Design review of a nanobody against a Pseudomonas DUF3757 domain-containing protein

Target sequence: MQKTLAASLAILTLALMGHAYGQDPVTIATCPAKDTITQEQMSDGGYSYKASGPAGGTWTGENEAATADYLQAVTFTSATYKDSTKAVICDYEGSGDAGIRLVLKAFQNWQAAQGTDWNGSSCENSVVNQCAFAYSTLAPAQ

Starting nanobody: QVQLVESGGGLVQVGGSLRLSCVVSGSDFSSSDIGWYRQAPGKRREMVADIDSDGDTNYAGSVKGRFTISRDNAKKTSYLQMNNVKPEDTGVYYCRLRRYRTYWGQGTQVTVSS

Predicted structure:
Amino acid sequence: MQKTLAASLAILTLALMGHAYGQDPVTIATCPAKDTITQEQMSDGGYSYKASGPAGGTWTGENEAATADYLQAVTFTSATYKDSTKAVICDYEGSGDAGIRLVLKAFQNWQAAQGTDWNGSSCENSVVNQCAFAYSTLAPAQ
Amino acid sequence: QVQLVESGGGLVQVGGSLRLSCVVSGSDFSSSDIGWYRQAPGKRREMVADIDSDGDTNYAGSVKGRFTISRDNAKKTSYLQMNNVKPEDTGVYYCRLRRYRTYWGQGTQVTVSS
């Protein structure tokens, strides 16, 4: 008889923890660090690139003119926010023609992070943390 | 080799108009972002206008409503139409191309005389 009373109290404590707050959380993100980018040779030449992104997204890009050594040769140079697609664009550049661009779209409520090199929708810096940004969610493709 | 050649700079009176051109070679222009930047003596280079491959434009607040960026993909050319120019518009104007990496032109001087 008394064993059933203990189970009832445990259920009540779990129910009180289920209430959600009415504000959207914000998340800080950066462009991917170069050493997290992977490449794959494309069938018609050049390379595709990807890296894991925030909120289960994927940074992706392609360079039809790339050779295998571009990825090793580049460093981060800039980030850009494009409001029409809610995209963040990450650029990595090296000597000669070496260049890689990665894109992740649909950042909701994008904002420049405080203490960064963002000037409006553009951030030029060699350190990804100096181009950090905030967002609330990553919307699914429609 | 990617090359960007600006032209159309020169002397213009306050309130006047000038059109700058940037001809691009050696790149897939239609898939690239293109922009105009300017630098006054002793100042950092600043964005004036840009237009991406989808045709979306962005302007510095100081030029909005006076300047218009456009592109002609068939001619691989960007234009900057400068109207109602002011003394603070004086500087060297640079074309910037970006698709996989950034390329700069050599610049063209614009001088606004009162």

The site was a set of strands and loops where the target's acidic Glu64, Asp91, Glu93 and Asp97 lay alongside its basic Lys82 and Arg101. The starting binder met the acids with CDR3, and the bases with aspartates in CDR1 and CDR2. All structures and outcomes here were computed, with predicted complexes judged at their interface, and nothing was measured. Numbering is sequential along each chain, not an antibody scheme. Mutations always refer to the binder, and each candidate was compared with its parent, the best design up to that point.

The first candidate, p.Asp54Asn, p.Asp56Pro, p.Arg98Lys and p.Arg101Pro, was a far poorer predicted binder and could not be placed reliably. The old residues had supplied salt bridges to target Lys82, Asp91 and Glu93 and a hydrogen bond to target Ser84. Lost charges or proline's backbone constraints may have been responsible.

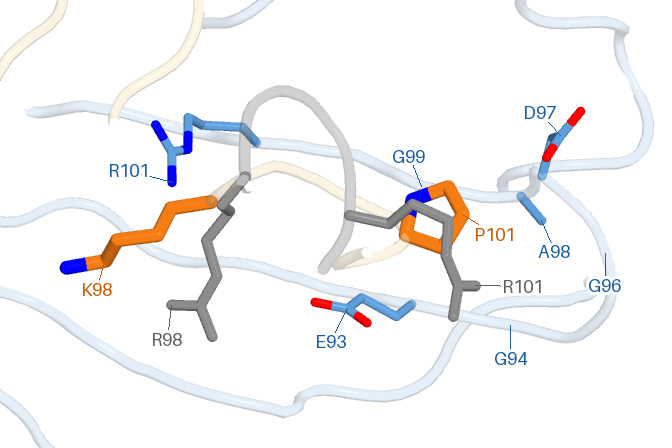
p.Arg101Pro and p.Arg98Lys overlaid on the parent's pose near target Glu93, Asp97 and Arg101, with old side chains gray, new ones orange and target residues blue. Only one of the repeated predictions is pictured each time, with dashes for its possible hydrogen bonds; the description keeps to bonds found in a majority of the models.

With p.Asp52Met and p.Arg98His, predicted affinity increased, and this candidate became the parent. Binder Arg98 had paired with target Asp91 but sat close to the like charge of target Arg101. His98 packed against both and hydrogen-bonded to the arginine, plausibly easing repulsion. Met52 gave up the salt bridge to target Lys82, and the shifted binder lost its bonds to target Glu64.

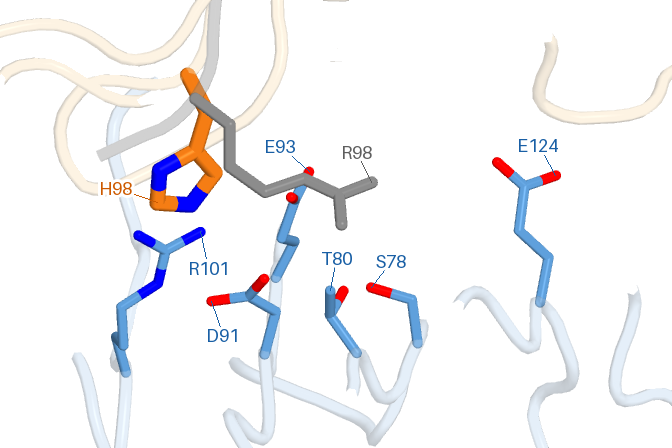
p.Arg98His beside target Asp91, Glu93 and Arg101.

Combining p.Tyr100Phe and p.Thr102Asn made the modelled interaction much weaker. Phe100 stayed against target Asn63, but Asn102 exchanged threonine's hydrogen bonds to target Glu93 for bonds to the backbone of target Asp97 and Ala98. The binder moved, and its Arg101 also lost Glu93, suggesting that a loosened hold on this acid was costly.

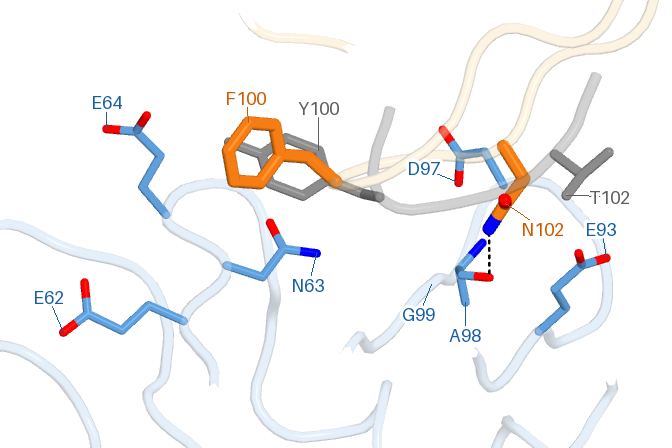
p.Tyr100Phe and p.Thr102Asn near target Asn63, Glu93 and Asp97.

A candidate carrying p.Asp33Phe, p.Asp56Tyr, p.Asn58Arg and p.His98Met badly underperformed in silico, yielding no dependable complex. It removed the binder's salt bridges to target Arg101 and Lys82 and the histidine's hydrogen bond, while adding a positive charge near Lys82, probably a poor match for this basic patch.

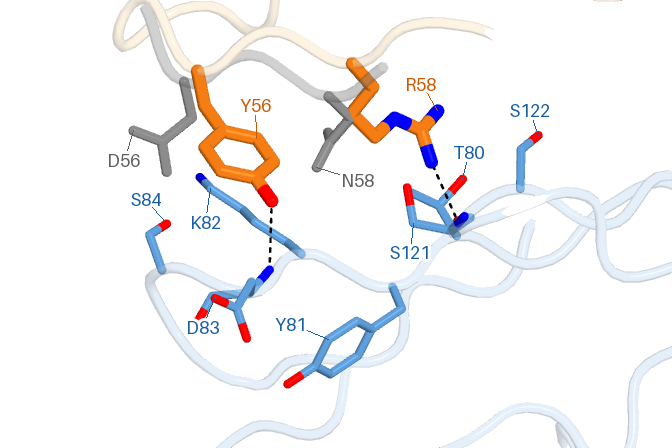
p.Asn58Arg and p.Asp56Tyr near target Lys82, Asp83 and Ser84.

Predicted affinity decreased sharply with p.Asp54Glu and p.Tyr100Gln, and the binder's position became uncertain. Its Asp54 had only grazed target Lys82, whereas Tyr100 had rested on target Asn63. Losing the ring seemed the likelier cause, though neither mutation was tested alone.

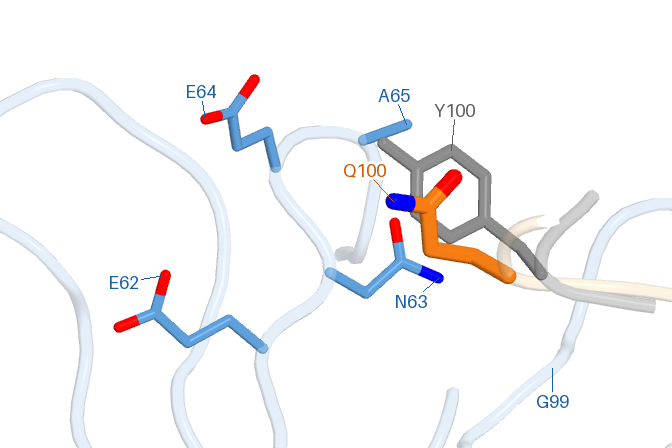
p.Tyr100Gln beside target Asn63, Glu64 and Ala65.

Together, p.Asp33Gln, p.Arg96Gln, p.Tyr100Phe and p.Arg101Tyr gave a far better predicted binder, which became the parent. Gln33 replaced a salt bridge to target Arg101 with a hydrogen bond, and Gln96 made no lasting contact. Phe100 spread across target Asn63, Glu64 and Ala65, while Tyr101 still lay against target Glu93 and Asp97 without arginine's salt bridge. The binder's framework also gained contacts with target Asn119 and Ser122. The broader footprint may explain the gain, but no single mutation could be credited.

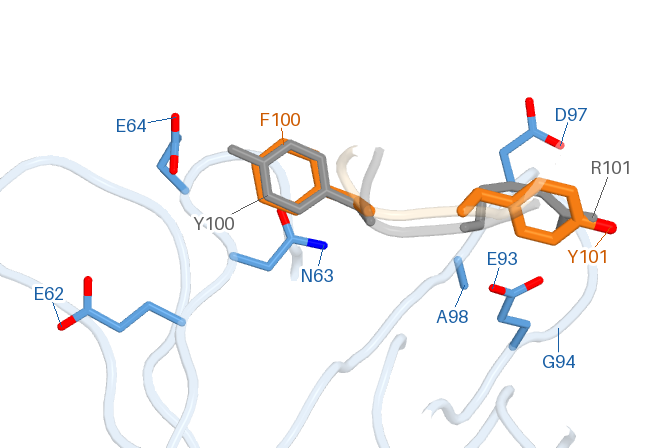
p.Arg101Tyr and p.Tyr100Phe near target Asn63, Glu64, Glu93 and Asp97.

The modelled interaction got far weaker with p.Ile34Val and p.Thr102Asn, and no reliable placement emerged. Binder Ile34 had made no consistent target contact, while Thr102 had hydrogen-bonded to target Glu93 through both backbone and side chain. Either disturbed bonds there or altered packing within the nanobody could have contributed.

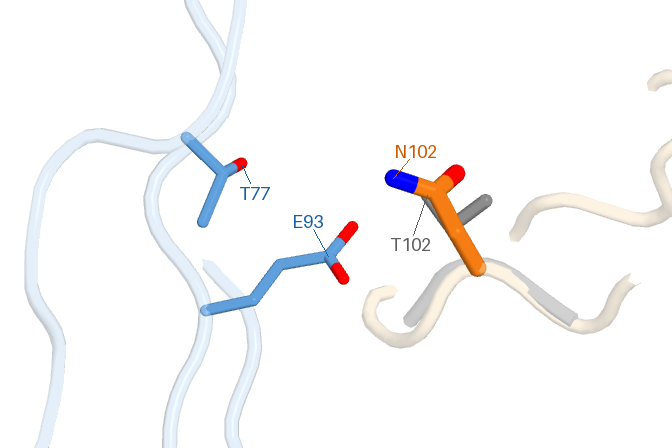
p.Thr102Asn overlaid on the parent's pose near target Thr77 and Glu93.

Next, p.Thr57Ile, p.Tyr101Val, p.Thr102Tyr and p.Tyr103Leu produced a much poorer predicted binder with no trustworthy pose. Binder Thr57 had only brushed target Ser84, but residues 101 to 103 had held target Glu93 and Asp97. Replacing two tyrosines with aliphatic side chains and putting a bulky ring between them probably spoiled that fit.

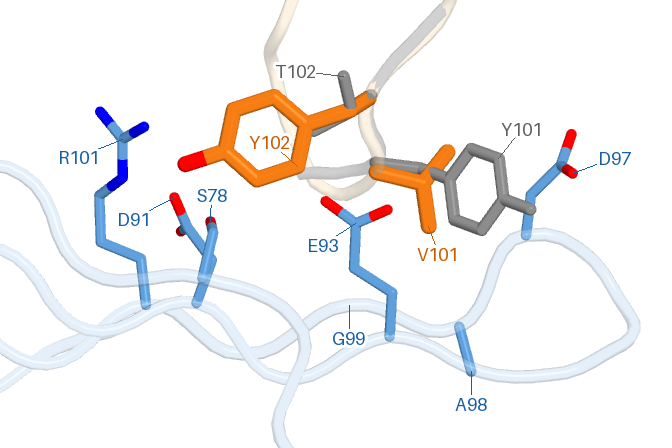
p.Thr102Tyr and p.Tyr101Val overlaid on the parent's pose near target Asp91, Glu93 and Asp97.

The pair p.Met52Asp and p.Thr102Asn outperformed the parent in silico and was carried forward. The restored Asp52 had no stable target contact. Asn102 kept the hydrogen bonds to target Glu93 and added one to target Asp91, as suits an amide between two acids. Binder His98 regained its bond to target Arg101, and binder Arg45 gained one to target Ser122. Since Asn102 had also appeared in two much poorer candidates, any benefit seemed to depend on its surroundings.

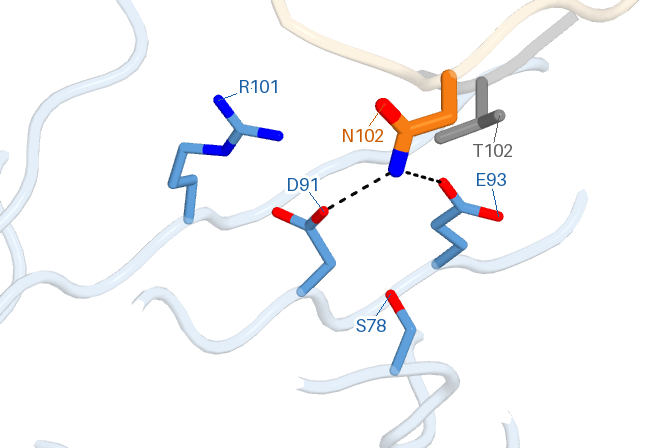
p.Thr102Asn beside target Ser78, Asp91 and Glu93.

After p.Thr57Tyr and p.Tyr103Met, predicted affinity fell steeply and the complex could not be modelled with confidence. Binder Tyr103 had packed against and hydrogen-bonded to target Asp97, and methionine has neither its ring nor its hydroxyl. Added bulk near target Ser84 may also have mattered.

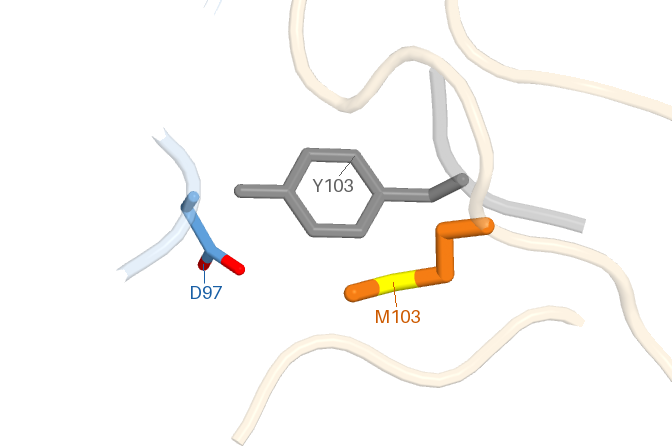
p.Tyr103Met overlaid on the parent's pose beside target Asp97.

Introducing p.Asn58Tyr and p.Tyr101Lys left predicted affinity about the same, so the parent was retained. Tyr58 lay along target Lys82 to Ser84, keeping the hydrogen bond to Asp83 but not to Ser84. Lys101 preserved the packing against target Glu93 and Asp97 and bonded to the backbone of target Gly94 and Gly96. Any gains may have been offset as binder Arg99 lost its salt bridge to target Glu64 and binder Tyr103 its packing on Asp97.

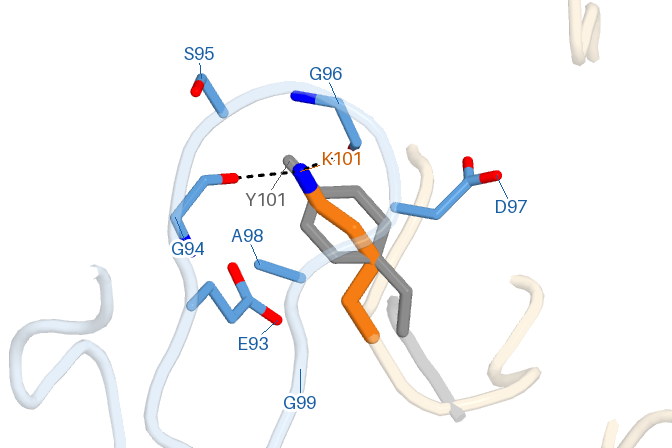
p.Tyr101Lys near target Glu93, Gly94, Gly96 and Asp97.

The candidate with p.Tyr101Gly and p.Asn102Ile greatly underperformed in silico and had no credible pose. Glycine removed the ring that had covered target Glu93, Asp97 and Ala98, and isoleucine's side chain could not hydrogen-bond to target Asp91 or Glu93. Both losses plausibly counted.

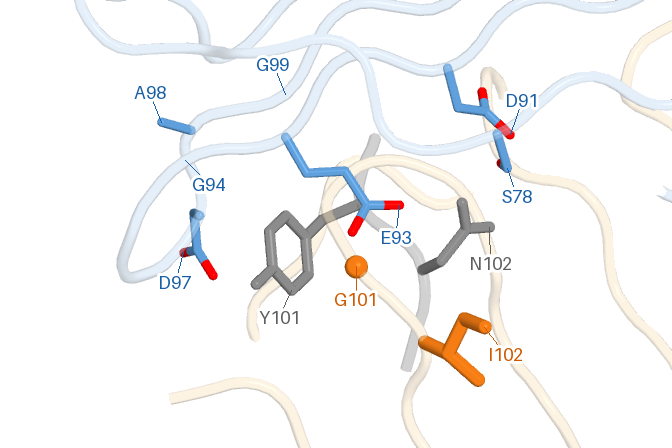
p.Tyr101Gly and p.Asn102Ile near target Asp91, Glu93 and Asp97.

Restoring two starting residues through p.His98Arg and p.Phe100Tyr weakened the modelled interaction greatly, leaving the placement in doubt. Arginine presumably brought back repulsion with target Arg101, histidine's hydrogen-bond partner. The extra hydroxyl may also have disturbed the ring's fit on target Asn63 to Ala65.

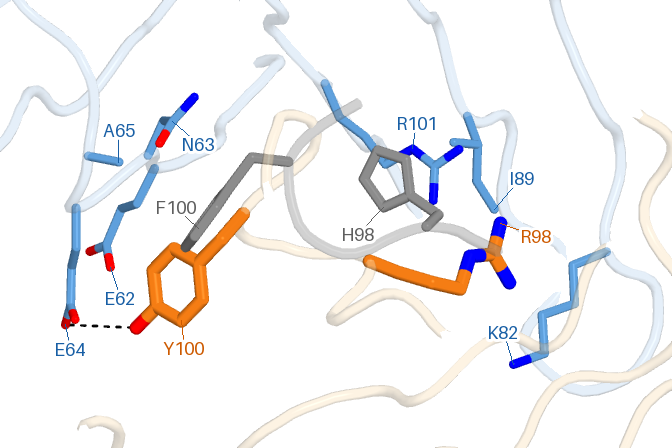
p.Phe100Tyr and p.His98Arg near target Asn63, Glu64 and Arg101.

With p.Gln33Tyr and p.His98Lys, the nanobody was a far poorer predicted binder that could not be confidently positioned. Both old residues had hydrogen-bonded to target Arg101, and Gln33 also to target Lys82. A large ring and another positive charge probably suited these bases poorly.

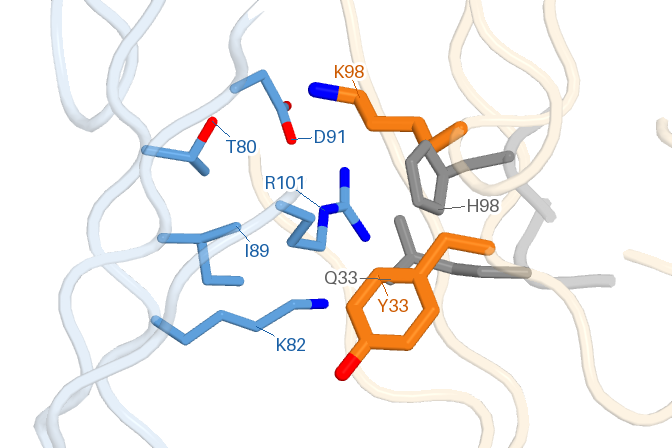
p.His98Lys and p.Gln33Tyr near target Lys82, Asp91 and Arg101.

The mutations p.Phe100Leu and p.Asn102Gln caused a large decrease in predicted affinity, with no reliable complex. Although both were conservative, leucine lacks the flat face that had rested on target Asn63 to Ala65, and glutamine's extra length may have misaligned the amide with target Asp91 and Glu93.

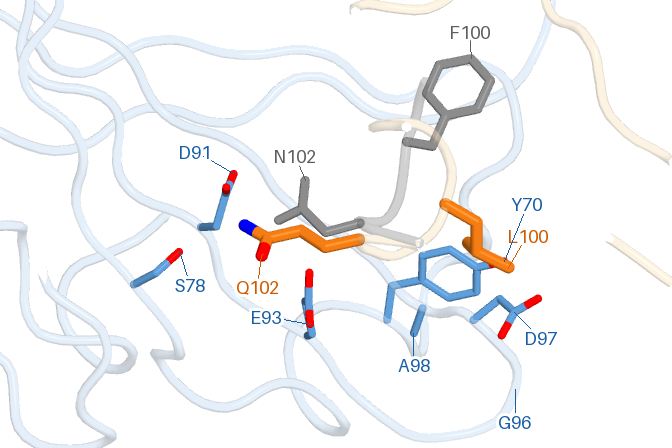
p.Phe100Leu and p.Asn102Gln overlaid on the parent's pose near target Tyr70, Asp91 and Glu93.

Combining p.Ser32Tyr, p.Gln96Arg, p.Tyr101Gly and p.Asn102Ser gave a much weaker modelled interaction. In a shifted pose, Arg96 formed a salt bridge with target Glu93, Gly101 bonded to the backbone of target Asp97, and Tyr32 scarcely reached that residue. Ser102 held Glu93 but lost target Asp91. The new bonds apparently did not make up for the missing ring at 101, Gln33's lost bond to target Arg101 and lost framework contacts with target Asp117 and Asn119.

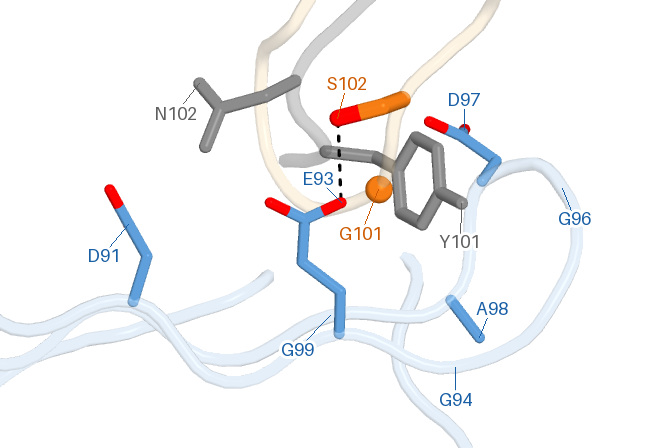
p.Tyr101Gly and p.Asn102Ser near target Glu93, Gly96 and Asp97.

A candidate with p.Tyr101Lys and p.Tyr103Asn underperformed by a wide margin in silico, and its pose was uncertain. Both tyrosines had packed against target Asp97. Lys101 had been tolerated earlier, albeit alongside Tyr58, so the shorter side chain at 103 was the more probable cause.

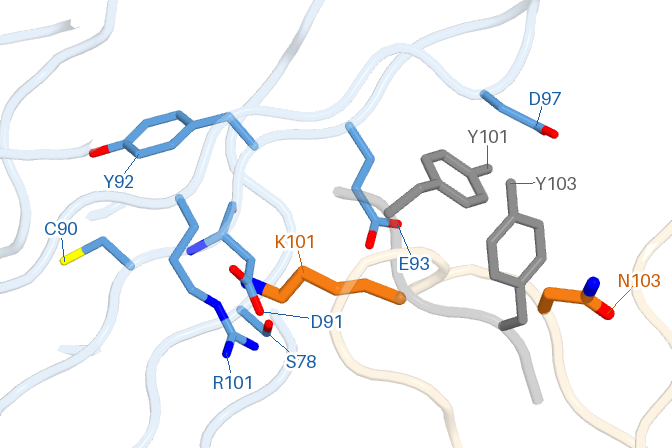
p.Tyr101Lys and p.Tyr103Asn overlaid on the parent's pose near target Asp91, Glu93 and Asp97.

The best design overall came from the p.Met52Asp and p.Thr102Asn candidate. It was a far better predicted binder than the start, with a confidently modelled interface, and its net mutations were p.Asp33Gln, p.Arg96Gln, p.Arg98His, p.Tyr100Phe, p.Arg101Tyr and p.Thr102Asn.

Final nanobody: QVQLVESGGGLVQVGGSLRLSCVVSGSDFSSSQIGWYRQAPGKRREMVADIDSDGDTNYAGSVKGRFTISRDNAKKTSYLQMNNVKPEDTGVYYCQLHRFYNYWGQGTQVTVSS

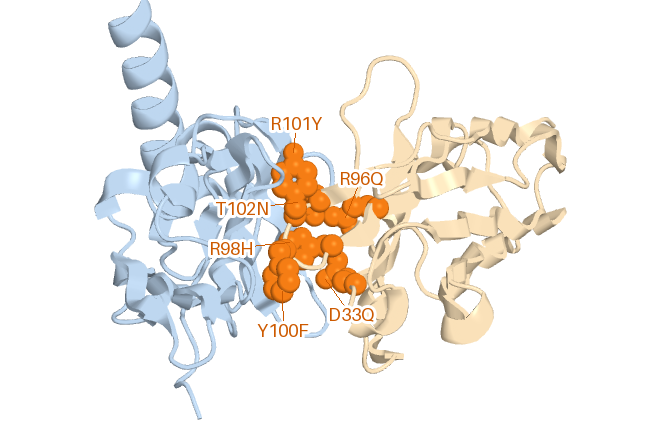
The final complex, with the target pale blue, the binder pale orange and side chains that differ from the start as orange spheres.

The predictions favored an interface carried by CDR3: His98 against target Arg101, Arg99 paired with target Glu64, and a phenylalanine at 100 on target Asn63 to Ala65. They favored a large side chain at 101, tyrosine or lysine, along target Glu93 and Asp97, a compact hydrogen-bonding residue at 102, threonine or in some settings asparagine, and tyrosine at 103 on target Asp97. In support, binder Gln33, Asp50 and Asn58 met target Lys82, and framework residues 44 to 47 engaged the target between Asp117 and Glu124.

The predictions disfavored candidates with a positive charge at binder position 98, an aromatic ring at 33, no ring at 100 or 103, glycine, valine or proline at 101, or a bulkier residue at 102. Every candidate carried several mutations, so these preferences remain inferences. Despite the site's many acids, the models preferred aromatic packing and neutral hydrogen bonds to an arginine-rich CDR3.